Q: The target is a sporulation initiation factor Spo0A C-terminal domain-containing protein from Evtepia sp., possibly just one domain of it: MGDRAEQMLRQWGVPPNYVGYAYLLDAADLFRQGVAPSPQLFETIAQRHGKRGFQVRKGMANVAKYLRTTAMGQAWRREQGRLLSHWDVIFLLWGAVGKGQP

The starting antibody Fv is: VH: EVKLLESGGGLVQPGGSQKLSCAASGFLFFLYSMSWVRQAPGKGLEWIGEINPVDGETNYTPSLKDKFIISRDNAKNTLYLQMSKVRSEDTALYYCAREYMQAPHYWGQGTTLTVSS VL: DIVMTQAAFSNPVTLGTSASISCRSSKSVMNSSGINFLYWYLQKPGQSPQLLIYQDLGQLSGVPDRFSSSGSGTDFTLRISRVEAEDVGVYYCAQGFQYPYTFGGGTKLEIK

Where do they meet?

A: The heavy chain covers the target's helical surface around Arg4, Met72, Phe91 and Leu92, while the light chain reaches its loop at Gly34 to Ala36. Both meet target Trp94. Numbering runs sequentially along each chain, without an antibody scheme. All structures and binding effects here are computed, and none has been tested experimentally.

Q: What does arginine in place of heavy Tyr32 do?

A: It is predicted to be very harmful. The tyrosine rests against target Leu92, and with arginine no reliable complex emerges. A charge probably suits this nonpolar spot poorly.

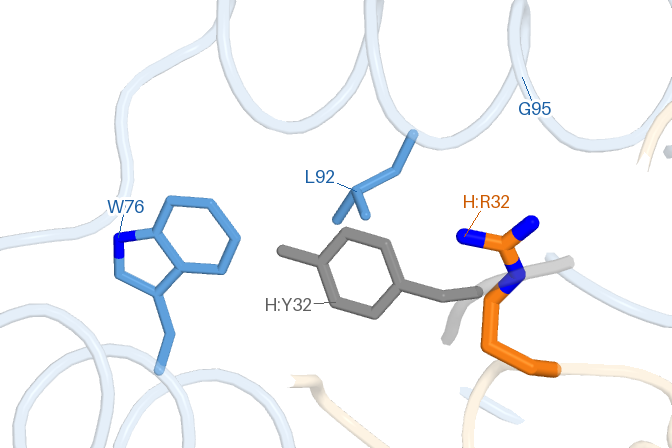
Arginine in place of heavy Tyr32 near target Trp76, Leu92 and Gly95, with the old side chain gray, the new orange and target residues blue. In every panel, a dashed line is a polar contact in that particular model; some don't hold up in repeat predictions, and the text doesn't count them.

Q: And glycine in place of heavy Gln102?

A: That is predicted to be harmless. Glutamine lies against target Trp94 and Lys99 and hydrogen-bonds to the Gly98 backbone. Glycine only grazes Lys99, but light Tyr101 gains a hydrogen bond to that lysine, perhaps compensating. The parent sequence stays.

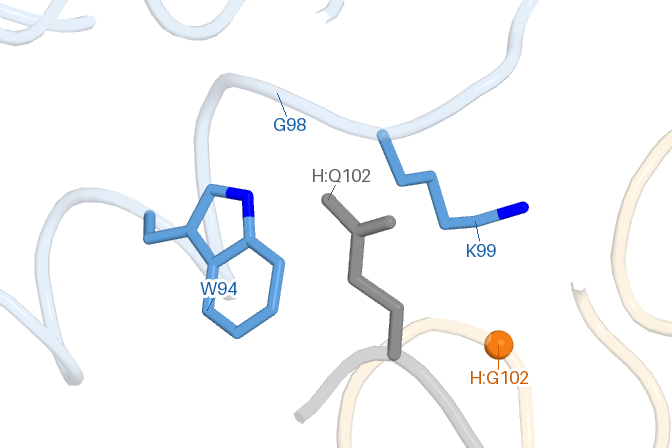
Glycine in place of heavy Gln102, beside target Trp94, Gly98 and Lys99.

Q: What about serine in place of heavy Glu57, with leucine in place of heavy Tyr100?

A: The pair is predicted to be harmless, and is not kept. A salt bridge to target Arg4 becomes a hydrogen bond, and the tyrosine's faint touch on target Phe91 disappears. Heavy Asp55 still pairs with Arg4, which may cushion the change.

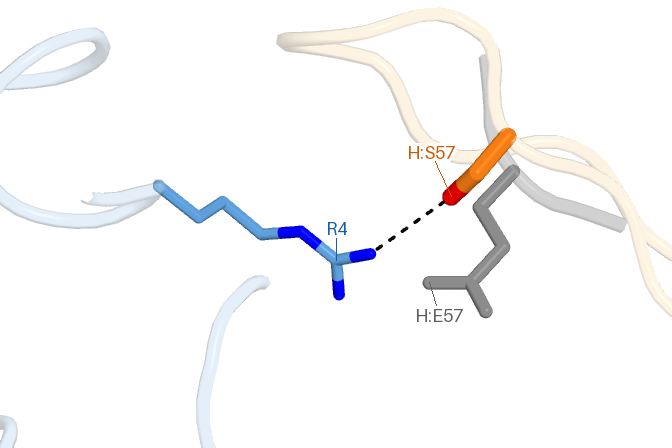
Serine in place of heavy Glu57, beside target Arg4.

Q: How does glutamine in place of heavy Asn52 fare?

A: This design is predicted to be severely harmful. Asparagine sits against target Arg4 and hydrogen-bonds to the backbone of target Ala96. Glutamine yields no trustworthy pose, suggesting that the same amide, one carbon farther out, no longer fits.

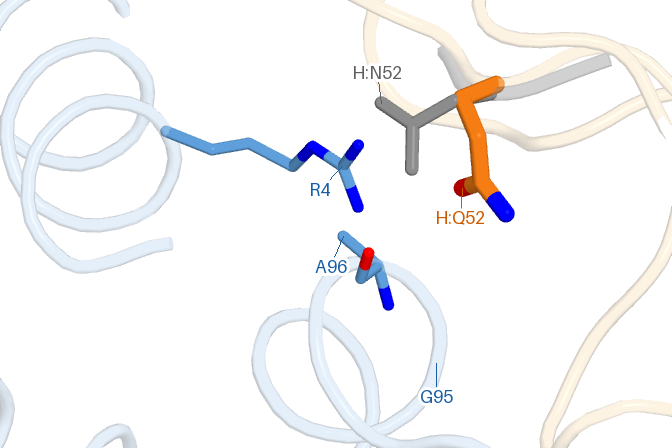
Glutamine in place of heavy Asn52, near target Arg4, Gly95 and Ala96.

Q: And phenylalanine in place of heavy Gln102?

A: The swap is predicted to be helpful, and joins the parent sequence. The hydrogen bond to target Gly98 goes, but the ring lies against target Trp94, Gly98 and Lys99, and light Phe37 and Phe97 gain contacts just beyond. Since glycine matches glutamine, the benefit probably comes from added nonpolar surface.

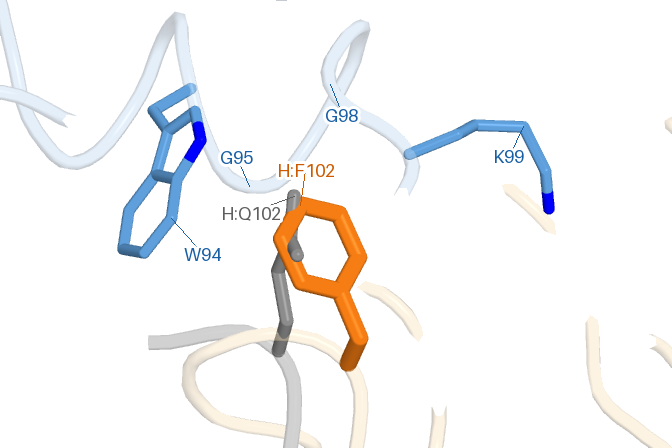
Phenylalanine in place of heavy Gln102, beside target Trp94, Gly95, Gly98 and Lys99.

Q: What follows from glutamine in place of heavy Asp55 and methionine in place of light Ser33?

A: Together they are predicted to be very harmful. Aspartate forms a salt bridge with target Arg4, serine brushes target Gly34 and Val35, and the new design has no dependable pose. Lost charge or added bulk could be responsible.

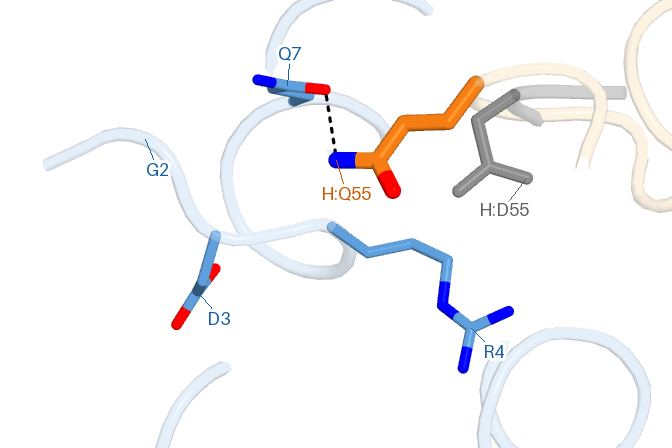
Glutamine in place of heavy Asp55, near target Gly2, Asp3, Arg4 and Gln7.

Q: What about glutamine in place of heavy Phe102, with valine in place of light Ile35?

A: This combination is predicted to be harmful. Glutamine hydrogen-bonds to the backbone of target Trp94 and Gly98, and valine meets target Ala36 more fully than isoleucine does. Losing the ring plausibly outweighs those gains, though valine's share is unknown.

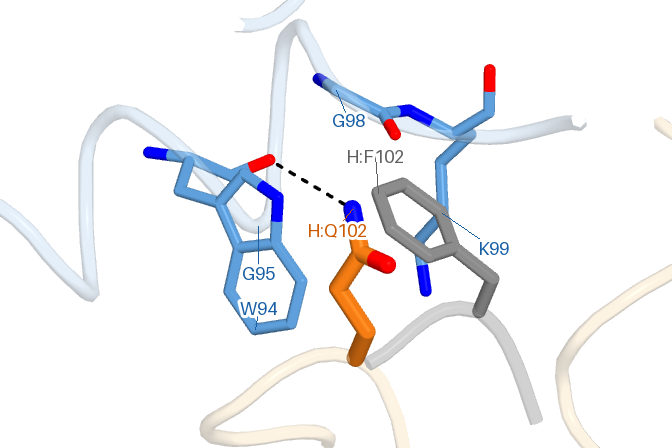
Glutamine in place of heavy Phe102, beside target Trp94, Gly95, Gly98 and Lys99.

Q: And valine in place of light Tyr99?

A: It is predicted to be harmless, leaving the parent sequence as it is. Tyrosine touches and hydrogen-bonds to target Lys99, while valine makes no lasting contact, so that interaction seems dispensable.

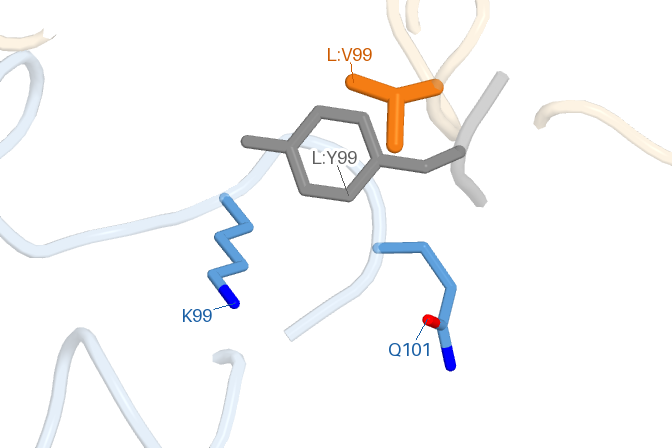
Valine in place of light Tyr99, near target Lys99 and Gln101.

Q: What does histidine in place of heavy Leu28 do?

A: That swap is predicted to be harmful. Leucine leans on target Ala75; histidine also reaches target Ala71 and Met72 and hydrogen-bonds to their backbone. The extra contacts do not explain the result, though burying a polar ring may carry a cost.

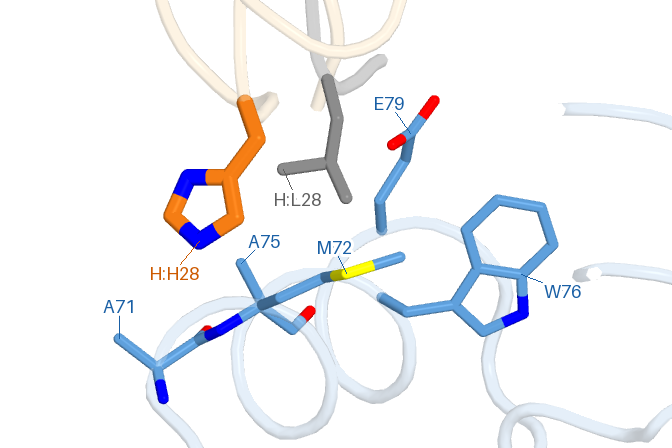
Histidine in place of heavy Leu28, near target Ala71, Met72, Ala75, Trp76 and Glu79.

Q: And serine in place of light Tyr99?

A: Serine is predicted to be harmless, and is not adopted. Like valine, it gives up the contact with target Lys99, so the position appears to tolerate both polar and nonpolar small residues.

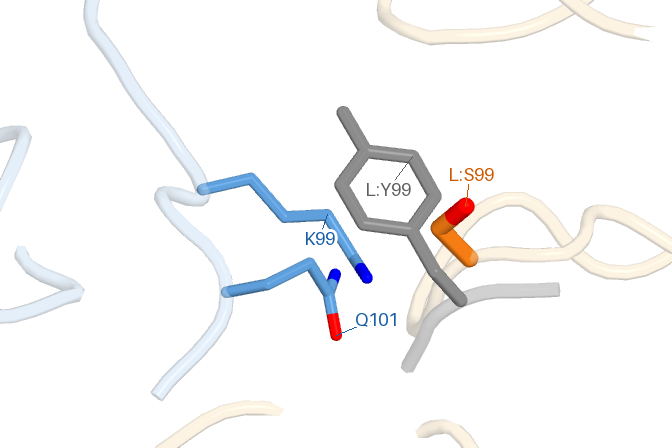
Serine in place of light Tyr99, near target Lys99 and Gln101.

Q: What about arginine in place of light Ser32, with tyrosine in place of light Leu57?

A: The pair is predicted to be very helpful, and both enter the parent sequence. Where serine has no stable contact, arginine hydrogen-bonds to the backbone of target Gln33 and touches Gly34. Tyrosine keeps leucine's contact with target Trp94, adds Phe91 and hydrogen-bonds to the Pro37 backbone. A hydroxyl-tipped ring seems suited to an aromatic patch beside exposed backbone, but neither swap can be credited alone.

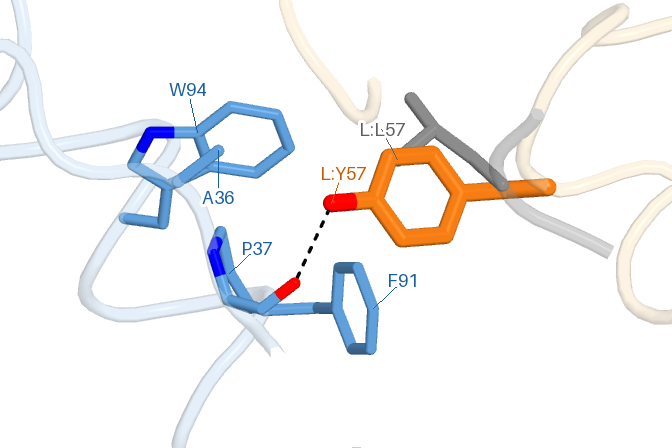
Tyrosine in place of light Leu57, near target Ala36, Pro37, Phe91 and Trp94, with the old binder overlaid on the new pose.

Q: Next, leucine in place of light Phe37 and isoleucine in place of light Leu60?

A: This design is predicted to be harmful. Leucine still meets target Trp94, as phenylalanine does, but position 60 loses its contact with target Phe91.

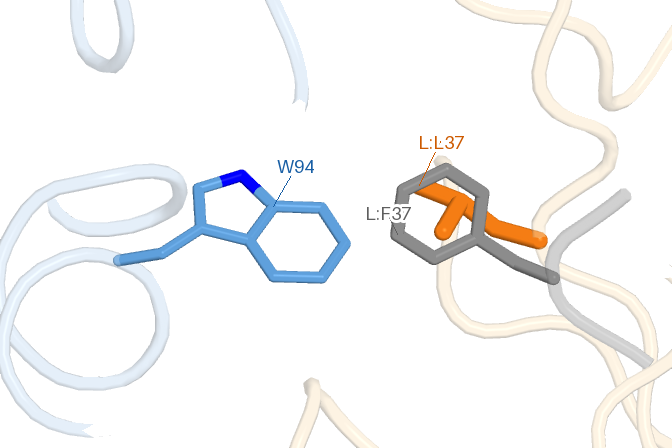
Leucine in place of light Phe37, beside target Trp94.

Q: And leucine in place of light Phe37 alone?

A: It too is predicted to be harmful, so the isoleucine is not needed for a setback. Contact with target Trp94 persists; presumably a flat ring fits the tryptophan better than a branched chain.

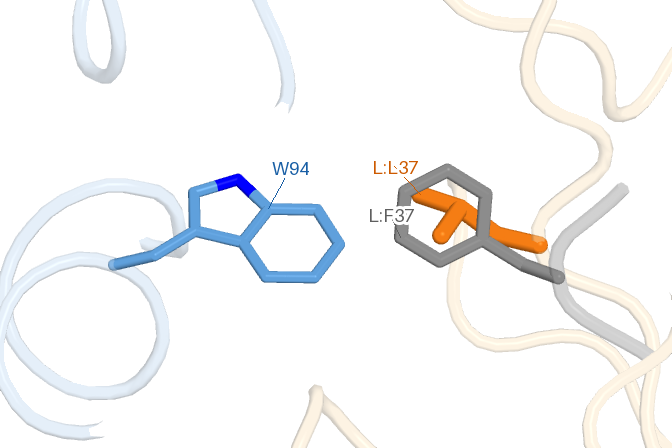
Leucine in place of light Phe37 as a single swap, beside target Trp94.

Q: How does proline in place of heavy Ser33 fare?

A: Proline is predicted to be helpful, and is carried forward. Both residues merely graze target Gly95, so direct contact offers no explanation. Proline may stiffen the loop; elsewhere, light Phe37 now touches target Lys99, and light Gly96 makes a backbone hydrogen bond to it.

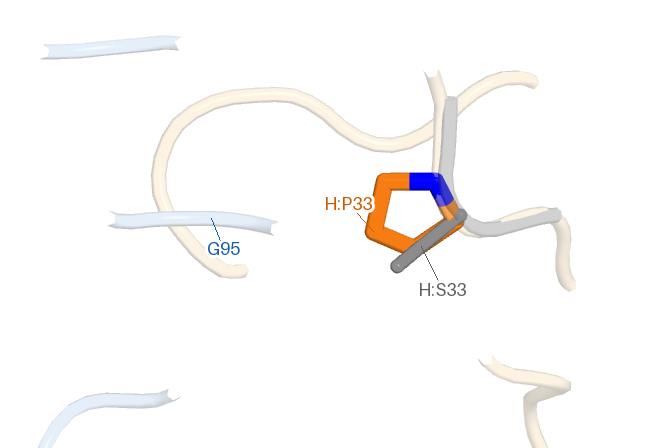
Proline in place of heavy Ser33, near target Gly95.

Q: With that parent sequence, what does leucine in place of light Phe37 do?

A: Here it is predicted to be very harmful. Leucine keeps target Trp94 but misses Lys99. Light Asn31 and Ser33 also lose hydrogen bonds to target Gly34, and light Leu60 leaves target Phe91, suggesting that the ring helps seat the light chain.

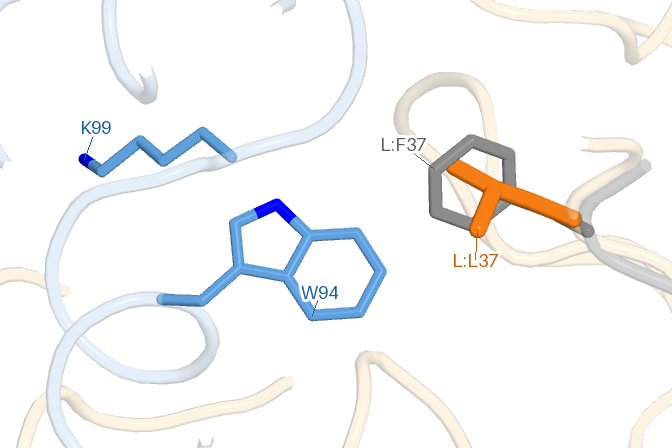
Leucine in place of light Phe37, beside target Trp94 and Lys99.

Q: And asparagine in place of light Ser33?

A: The change is predicted to be harmless, and is not retained. Serine hydrogen-bonds to the backbone of target Gly34 and Ala36. Asparagine keeps the Ala36 bond and nestles against Val35 and Ala36, apparently an even trade.

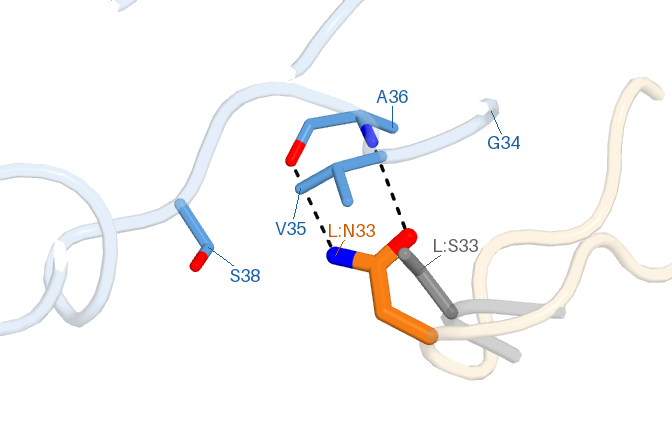
Asparagine in place of light Ser33, near target Gly34, Val35, Ala36 and Ser38.

Q: Which design comes out best overall?

A: The one carrying heavy Pro33 and Phe102 with light Arg32 and Tyr57, predicted to bind far better than the start: VH: EVKLLESGGGLVQPGGSQKLSCAASGFLFFLYPMSWVRQAPGKGLEWIGEINPVDGETNYTPSLKDKFIISRDNAKNTLYLQMSKVRSEDTALYYCAREYMFAPHYWGQGTTLTVSS VL: DIVMTQAAFSNPVTLGTSASISCRSSKSVMNRSGINFLYWYLQKPGQSPQLLIYQDYGQLSGVPDRFSSSGSGTDFTLRISRVEAEDVGVYYCAQGFQYPYTFGGGTKLEIK

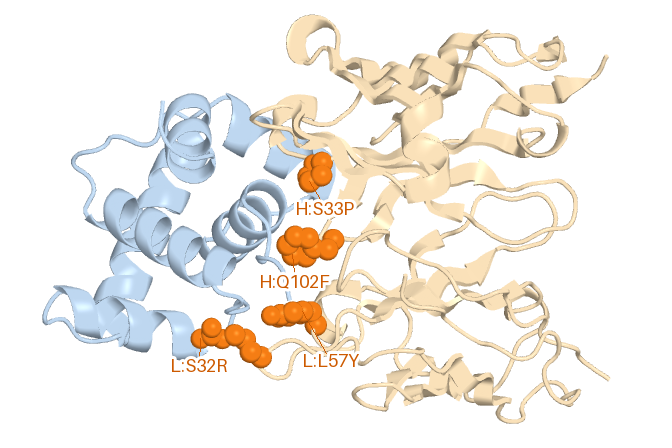
The final complex, with the target pale blue, the binder pale orange and side chains that differ from the start as orange spheres.

Q: What does this target want from a binder?

A: The predictions favor aromatic rings around target Trp94: heavy Phe102, light Phe37 and light Tyr57, the last supported only together with light Arg32. That arginine, light Asn31 and a small polar residue at light 33 hydrogen-bond to the target's backbone between Gln33 and Ala36.

On the heavy side, they favor Tyr32 against target Leu92, Leu28 against target Met72 and Ala75, proline at 33, and the short amide of Asn52 at target Ala96. Heavy Asp55 and Glu57 pair with target Arg4, although Glu57 appears replaceable, as does light Tyr99.

They argue against arginine at heavy 32, glutamine at heavy 52, histidine at heavy 28, leucine at light 37, and combining glutamine at heavy 55 with methionine at light 33. Extra hydrogen bonds alone do not ensure better predicted binding.